# Fitting a minibinder to a STAS domain-containing protein

How can one small protein cover nonpolar side chains, satisfy exposed backbone groups and accommodate charges of both signs? That is the problem posed by this site on a STAS domain-containing protein from unclassified Candidatus Tectomicrobia, where a helix, a strand and proline-bearing loops lie together.

Target sequence: MTCRWPEAGVTAPQPETLVEEAAFSLLREGTRFTLSGDVDAGAAARVLQALEEKAGGGEAAELLLDEAEIIGGPAAARMVDAVRLLLDRFARLRLVRAPQALAHTLYRVGMLQPGSRLELIAPREEEGRAS

Starting design, a helical minibinder of 94 residues: QNFGIDIENFTLKDYAKLMKKLKEMPSKEVIKFVKKVVKELAKKSKSKDLKRLAKKAIKYFDKVLKKKKEPSFDDIDNVMFKLNQVFMMFLQSQ

Structure prediction before any mutation:
């Protein structure tokens, strides 16, 4: 048995877990939030609730979405509510690698205005398109 | 036809004019112009992600332009969305 507990002075912090479930998770590292997994309407509601309780506030936040799949229109609509909540708490919000379903929903509700407080960073490309 | 829009120095004001034109007076000629704008934005950017996004947008515009019918409401909505995505990414890359 060679496993030891770290001595004092360990400096490898981990992201804080805001939600952890079998299909999805929400992590926070300062003002950077990472959503991963399959996010149906129920999962999106729990994301919104966790952010309501724990997001804090400040100048800027990021929501990393590269590993998230938003499942269906109701989930996308609730994720719009989560984005609105973050915009109420932070002066600026960046959505990193947002899936097209969410990006299009945000566009259709008028939230994607160039130069606004909400930015899409490297949104994910449309899936399943060949040639 | 430039619709009062400067392709070479495409600004937020130009973007707003073009989006308004697409919404109020859509046509294949306007979509051809959107294609020119997206090409110019991609040319000016050093971002590989933007160039890739622009290429896909242009492929979509060409699909709409090949149809015998005038663009549908859904066609125009998708053109506007793709222009929005490209221009937002362009502003970020500056």
């Amino acid at each position: 048995m060679t496993c030891r507990w770290p001595e004092a002075g360990v400096t490898a912090p981990q992201p804080e877990t805001l939600v952890e479930e079998a299909a999805f998770s929400l992590l926070r590292e300062g003002t950077r939030f990472t959503l991963s997994g399959d996010v149906d309407a129920g999962a999106a509601a729990r994301v919104l609730q966790a952010l309501e309780e724990k997001a804090g506030g400040g100048e800027a936040a990021e929501l990393l979405l590269d590993e998230a799949e938003i499942i269906g229109g109701p989930a996308a609509a609730r994720m719009v509510d989560a984005v609105r909540l973050l915009l109420d708490r932070f002066a600026r919000l960046r959505l990193v690698r947002a899936p097209q379903a969410l990006a299009h929903t945000l566009y259709r509700v008028g939230m994607l205005q160039p130069g606004s407080r909400l930015e899409l960073i490297a949104p994910r490309e449309e899936e399943g398109r060949a040639s | 036809q430039n619709f009062g829009i400067d392709i070479e120095n495409f600004t937020l004001k130009d973007y707003a004019k073009l989006m308004k034109k697409l919404k109020e007076m859509p046509s294949k000629e306007v979509i051809k112009f959107v294609k020119k704008v997206v090409k110019e934005l991609a040319k000016k950017s050093k971002s590989k992600d933007l160039k890739r996004l622009a290429k896909k947008a242009i492929k979509y515009f060409d699909k709409v332009l090949k149809k015998k019918k005038e663009p549908s409401f859904d066609d125009i909505d998708n053109v506007m969305f793709k222009l929005n995505q490209v221009f937002m990414m362009f502003l970020q890359s500056q």

All structures and binding effects here are computed, and none has been measured. Each candidate carries one or more replacements in the binder and is compared with the baseline, the best design so far.

## N84H/M88V

Q: How does N84H/M88V compare with the starting baseline in predicted affinity?

A: It falls short. On binder helix 4, His84 keeps the asparagine's contact with target Tyr107 and its hydrogen bond to the Leu112 backbone, and adds packing against Leu112 and Pro114. Val88, however, loses the methionine's hold on those last two residues, and binder Met19 leaves Tyr107. Either replacement could be responsible, and neither is kept.

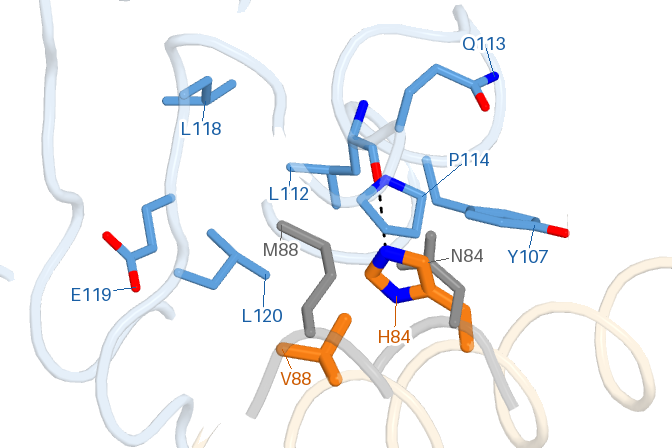
N84H/M88V near target Tyr107, Leu112 and Pro114, with old side chains gray, new ones orange and target residues blue. Here and below, any dashes link polar atoms that lie close in one sampled model; the text counts only contacts that most of the models share.

## L12E/K56R/M88I/M89A

Q: Does L12E/K56R/M88I/M89A compromise recognition of the target?

A: No, predicted recognition is about the same. Binder Glu12 still rests against target Pro114, and Arg56 preserves the salt bridge to Glu125. Ile88 only grazes target Leu112, while Ala89 gives up Pro123. The two methionines appear dispensable in this combination, but the baseline stays.

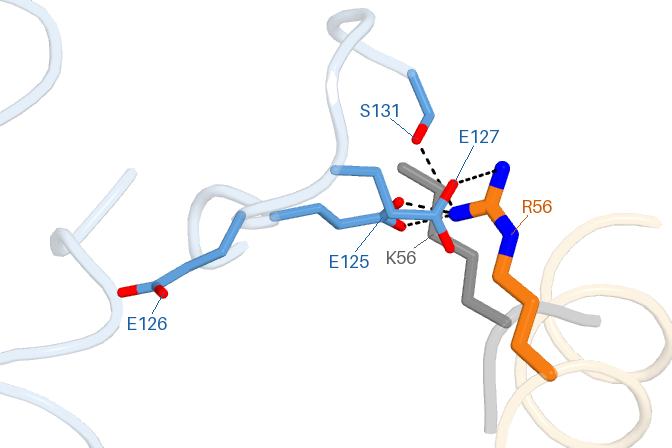
K56R beside target Glu125 and Glu126.

## K63W/K82L/M88A/Q92M

Q: Is K63W/K82L/M88A/Q92M beneficial, detrimental or neutral?

A: Strongly detrimental in the prediction, with no reliable bound arrangement. In the baseline, binder Lys63 and Lys82 make little or no contact, Met88 covers target Leu112 and Pro114, and Gln92 hydrogen-bonds to the Leu120 backbone. Shrinking residue 88 and removing the amide at 92 are plausible costs, though their effects cannot be separated.

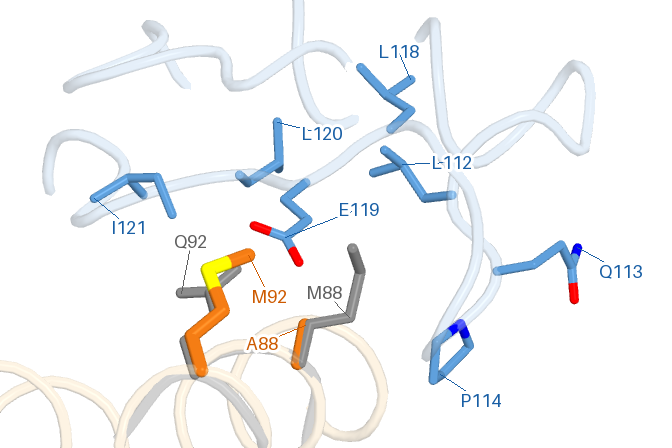
Q92M and M88A, overlaid on the baseline pose, near target Leu112, Pro114 and Leu120.

## Y15R/F81E/F87I/M89L

Q: What is Y15R/F81E/F87I/M89L likely to do to binding?

A: It is predicted to diminish binding greatly, and the binder's placement becomes uncertain. In the baseline, binder Tyr15 and Phe87 meet target Pro114, Met89 meets Pro123, and Phe81 lies across Ala103, His104 and Tyr107. Burying a charge means stripping away its water, so exchanging two packed rings for charged groups may explain the loss.

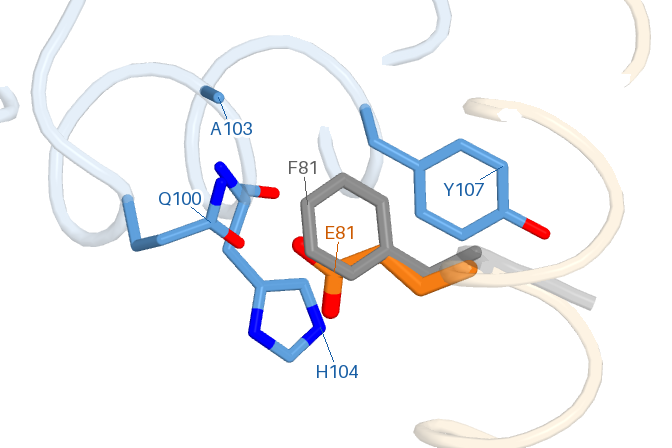
F81E, overlaid on the baseline pose, beside target Ala103, His104 and Tyr107.

## I58V

Q: How does the modelled affinity of I58V compare with the baseline's?

A: It outperforms the baseline and is carried forward. Residue 58, on binder helix 3, makes no lasting target contact as either isoleucine or valine. Elsewhere, binder Asp74 gains a salt bridge to target Arg108 and Asp77 settles against the same arginine, while Met19 leaves Tyr107. Removing one carbon may adjust how the binder's helices sit together.

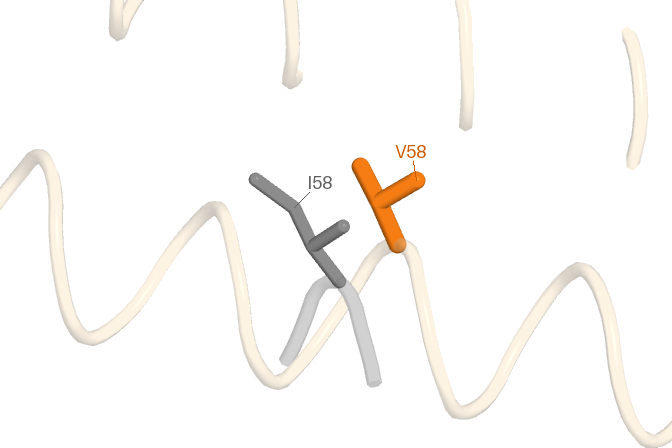
I58V, with no target residue close enough to show.

## K56R

Q: Does K56R alone compromise recognition?

A: Yes, predicted recognition suffers. Binder Arg56 retains the lysine's salt bridge to target Glu125 and adds packing there. Binder Met19 and Met88 also gain contacts, with Tyr107 and Gln113 respectively. However, the newly acquired interactions with target Arg108 disappear, which may outweigh those gains. Lysine stays in the baseline.

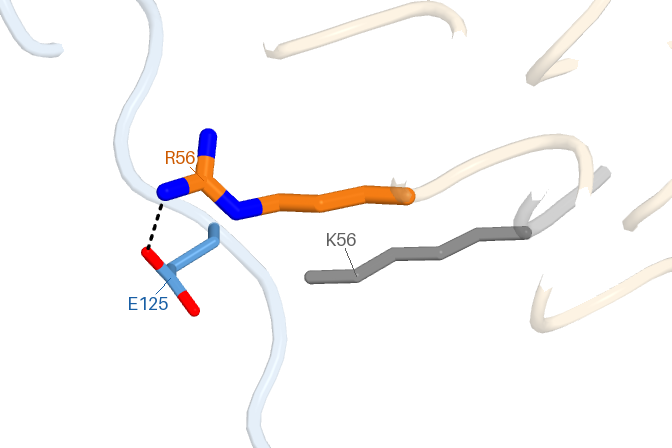
K56R beside target Glu125.

## R52K/Q92N

Q: Which label fits R52K/Q92N: beneficial, detrimental or neutral?

A: Detrimental, by a large predicted margin. Binder Lys52 maintains the arginine's salt bridge to target Glu125. Asn92, one carbon shorter than glutamine, touches target Glu119 but loses the hydrogen bond to the Leu120 backbone, and binder Asp77 loses its packing against Arg108. Insufficient reach at 92 is a reasonable suspect, although this pair does not isolate it.

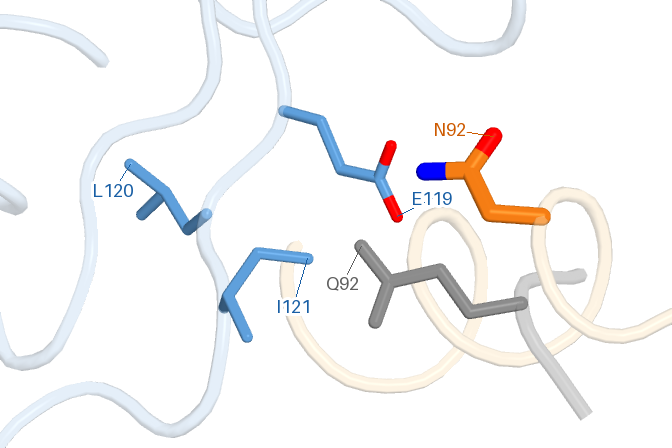
Q92N beside target Glu119, Leu120 and Ile121.

## F81L

Q: What is F81L likely to do to binding?

A: It is expected to weaken binding sharply, and no dependable complex emerges. Binder Phe81 spans Gln100, Ala103, His104 and Tyr107 on the target helix. Leucine is also hydrophobic, but smaller and without a flat ring. This single replacement suggests that the patch needs the breadth or aromatic character of phenylalanine.

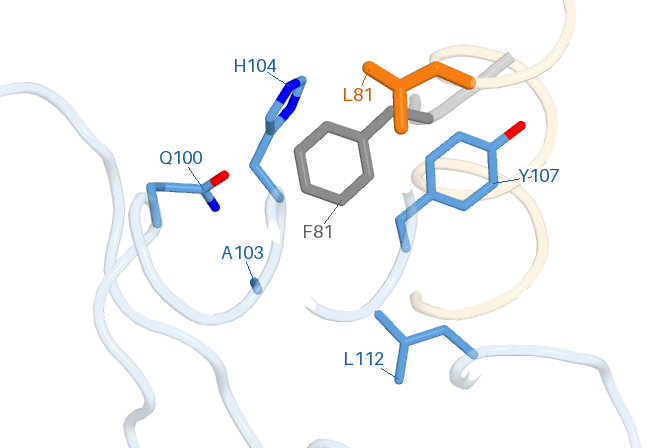
F81L beside target Gln100, Ala103, His104 and Tyr107.

## N84E/Q92R

Q: How does N84E/Q92R compare with the baseline in computed affinity?

A: It falls far short and cannot be placed with confidence. Binder Asn84 and Gln92 hydrogen-bond to the target backbone at Leu112 and Leu120, respectively. Glutamate lacks an amide's hydrogen-bond donor, and arginine has a different length and geometry, so either could disturb this backbone recognition.

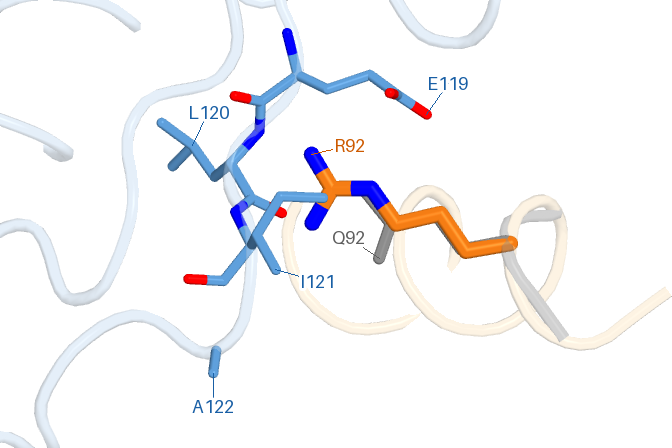
Q92R, overlaid on the baseline pose, near target Glu119, Leu120 and Ile121.

## R52Y/D74F/D77H/F81S

Q: Does R52Y/D74F/D77H/F81S compromise recognition?

A: Yes, severely in the prediction, leaving the bound orientation unresolved. The replacements remove the charges that pair binder Arg52 with target Glu125, and binder Asp74 and Asp77 with target Arg108. They also remove the Phe81 ring. Given F81L, that alone might suffice, so little can be concluded about the individual salt bridges.

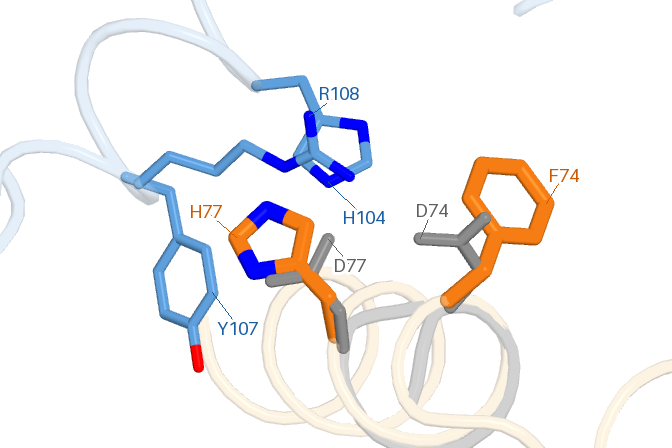
D74F and D77H, overlaid on the baseline pose, near target His104, Tyr107 and Arg108.

## D77P/L91A

Q: Is D77P/L91A best called beneficial, detrimental or neutral?

A: Highly detrimental as modelled, with no trustworthy placement. Binder Asp77 engages target His104 and Arg108, while Leu91 leans on Pro114. Proline cannot supply those polar interactions and may distort helix 4, and alanine offers less packing surface than leucine. Both could contribute.

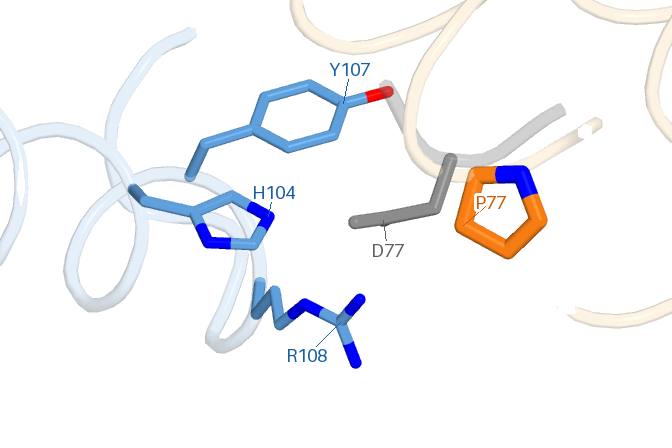
D77P beside target His104, Tyr107 and Arg108.

## N84G

Q: What effect is N84G likely to have on binding?

A: A large loss is predicted. Binder Asn84 lies against target Tyr107 and bonds to the Leu112 backbone, whereas Gly84 merely brushes Pro114. New contacts from binder Met19 to Tyr107 and Met88 to Gln113 apparently cannot compensate. Besides removing the side chain, glycine may loosen the helix.

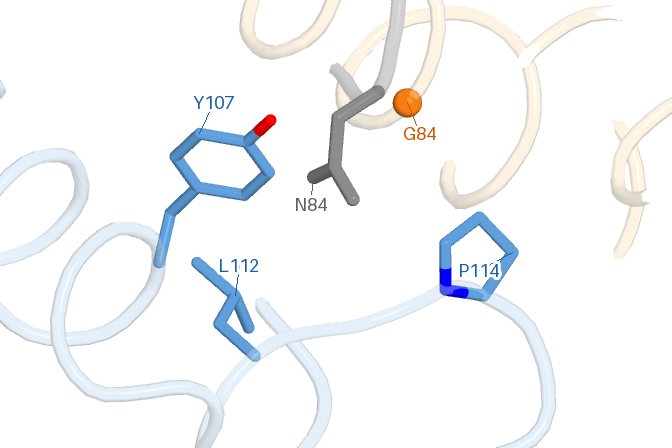
N84G near target Tyr107, Leu112 and Pro114.

## K82I/N84V

Q: Where does K82I/N84V stand against the baseline in predicted affinity?

A: Far below it, without a well-defined binding mode. In the baseline, binder Lys82 forms a salt bridge with target Glu126, and Asn84 bonds to the Leu112 backbone. Neither nonpolar replacement can reproduce these interactions. The result agrees with N84G in suggesting a need for asparagine, although Ile82 may share the blame.

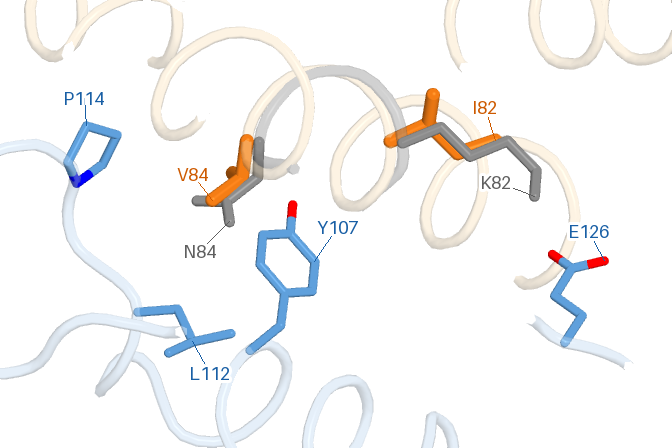
K82I/N84V, overlaid on the baseline pose, near target Tyr107, Leu112 and Glu126.

## D77T/Q92W

Q: Does D77T/Q92W compromise recognition?

A: Yes, computed recognition drops steeply, and no convincing complex forms. Threonine at binder position 77 lacks the charge that pairs aspartate with target Arg108. Tryptophan at 92 puts a bulky ring where glutamine meets the target's Leu120 backbone. Helix 4 may thus lose a polar anchor near each end.

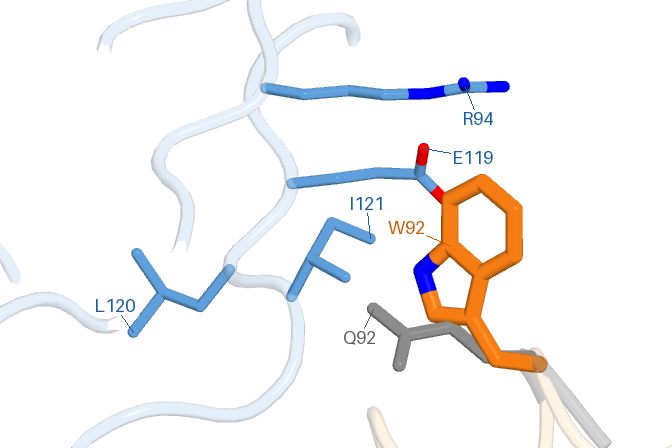
Q92W, overlaid on the baseline pose, near target Glu119, Leu120 and Ile121.

## L12M/D74N/F81L/F87N

Q: Which describes L12M/D74N/F81L/F87N: beneficial, detrimental or neutral?

A: Very detrimental in the prediction, and the bound geometry is uncertain. The candidate alters binder Leu12 and Phe87, both partners of target Pro114, and neutralizes Asp74 opposite Arg108. It also contains F81L, already damaging alone, so the other replacements cannot be judged beyond their failure to rescue it.

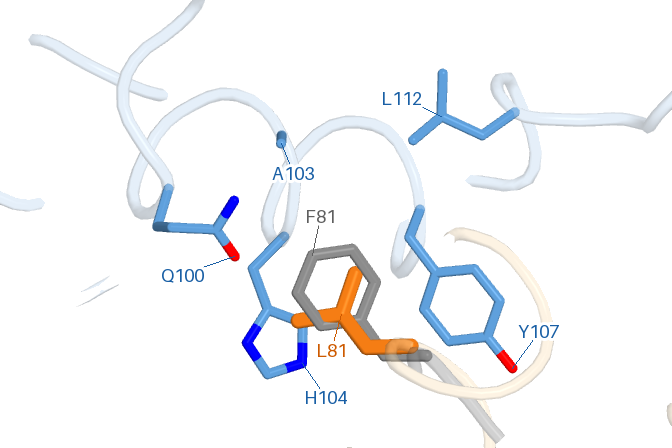
F81L, overlaid on the baseline pose, near target Ala103, His104 and Tyr107.

## Y15F/K56D

Q: What is Y15F/K56D likely to do to binding?

A: It is predicted to enhance binding, and both replacements join I58V in the baseline. Binder Phe15 keeps the contact with target Pro114 without tyrosine's hydroxyl. Asp56 gives up the Glu125 salt bridge and sits near the similarly charged target Glu126, which would ordinarily be unfavorable.

Elsewhere, binder Met19, Asp49 and Arg52 gain packing against target Tyr107, Ala122 and Glu125, respectively, while Arg108 loses its bridge to Asp74 and its packing with Asp77. This redistribution may help, but the contacts offer no clear explanation.

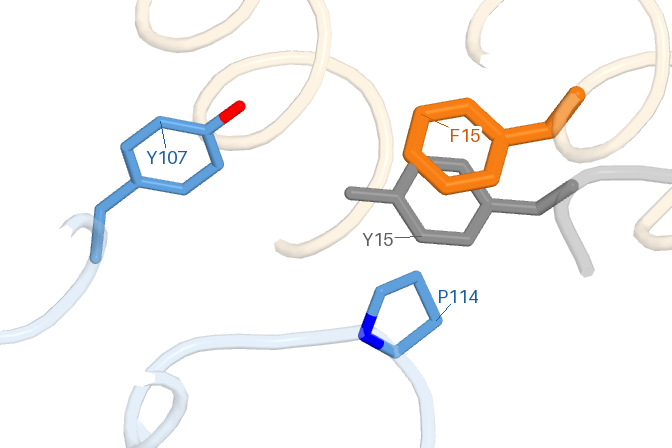
Y15F near target Tyr107 and Pro114.

## Y60D/Q85M/F87A/M88V

Q: How does Y60D/Q85M/F87A/M88V compare with the baseline in expected affinity?

A: It does better, and all four replacements are kept. Binder Tyr60 has no stable partner on the target, but Asp60 forms a salt bridge with Arg129, as Asp56 now does too. This pairing may outweigh the like charges brought together, binder Asp60 near target Glu126 and binder Lys82 near Arg129.

On helix 4, Met85 retains contact with target Leu120 but loses glutamine's hydrogen bond to Gln100. Val88 maintains packing against Leu112, Gln113 and Pro114, Ala87 scarcely reaches Pro114, and on helix 1 Met19 leaves Tyr107. No single replacement can be credited.

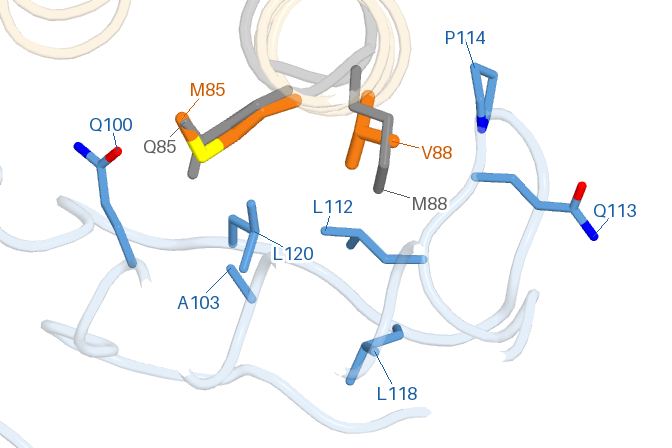
M88V and Q85M near target Gln100, Leu112, Pro114 and Leu120.

## K21V

Q: Does K21V compromise recognition?

A: Yes, modelled recognition is much poorer, although neither side chain at this helix 1 position holds a target contact. Binder Met85, Val88 and Leu91 lose their packing against target Leu120, Leu112 and Pro114, respectively. Binder Met19 regains Tyr107, and Asp56 bonds to Gln100 while nearing Glu126. Valine suits helices less well than lysine and might shift the fold, but the cause is unclear.

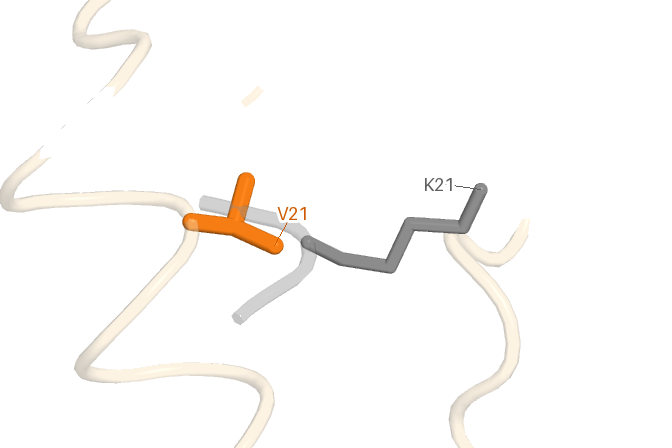
K21V, with the earlier binder overlaid on the new pose and no target residue close enough to show.

## K69S

Q: Is K69S beneficial, detrimental or neutral?

A: Approximately neutral in the prediction. Position 69 lies in a binder loop, where neither lysine nor serine consistently meets the target. Exchanging one polar residue for another there plausibly matters little, and the baseline is retained.

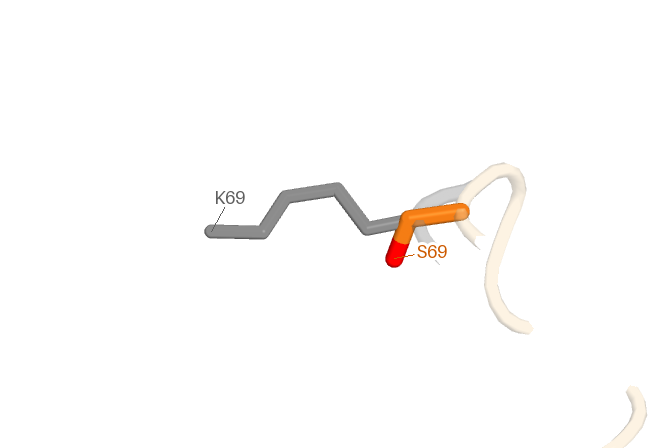
K69S, with no target residue close enough to show.

## The resulting design and what the target wants

The best design overall carries Y15F/K56D/I58V/Y60D/Q85M/F87A/M88V. It is predicted to bind far better than the start, with a confidently modelled interface.

Final sequence: QNFGIDIENFTLKDFAKLMKKLKEMPSKEVIKFVKKVVKELAKKSKSKDLKRLAKDAVKDFDKVLKKKKEPSFDDIDNVMFKLNMVAVMFLQSQ

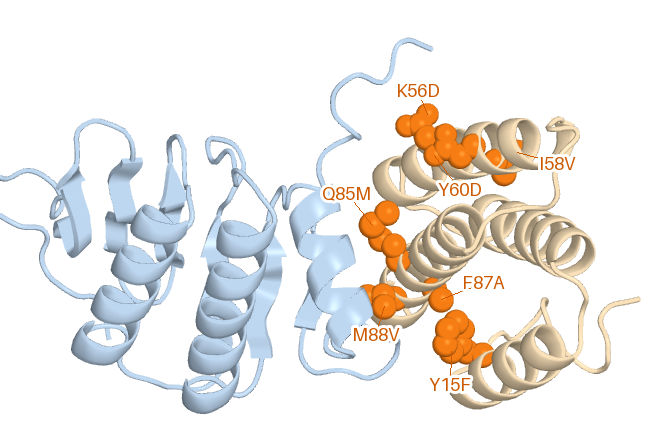
The whole final complex, with the target pale blue, the binder pale orange and side chains that differ from the start as orange spheres.

The predictions favor an interface carried by binder helix 4. The clearest evidence supports aromatic Phe81 against target Ala103, His104 and Tyr107, and the small amide of Asn84 beside Tyr107, although its hydrogen bond to Leu112 is absent from the final model. Combined replacements also point to acidic Asp77 for target His104 and Arg108, and to Gln92 for reaching the Leu120 backbone.

Around these positions, the predictions favor nonpolar cover: binder Leu12, Phe15, Val88 and Leu91 on target Pro114, Met85 on Leu120, and Leu53 and Met89 on Pro123. Several of these accept substitutes in some combinations. Helix 3 supplies complementary charge, with Arg52 facing target Glu125, and Asp56 and Asp60 facing Arg129.

The predictions argue against shrinking Phe81 or replacing Asn84, and every candidate that alters Asp77 or Gln92 fares much worse. They also favor valine at 58 and disfavor it at 21, so positions away from the target cannot be assumed free to change.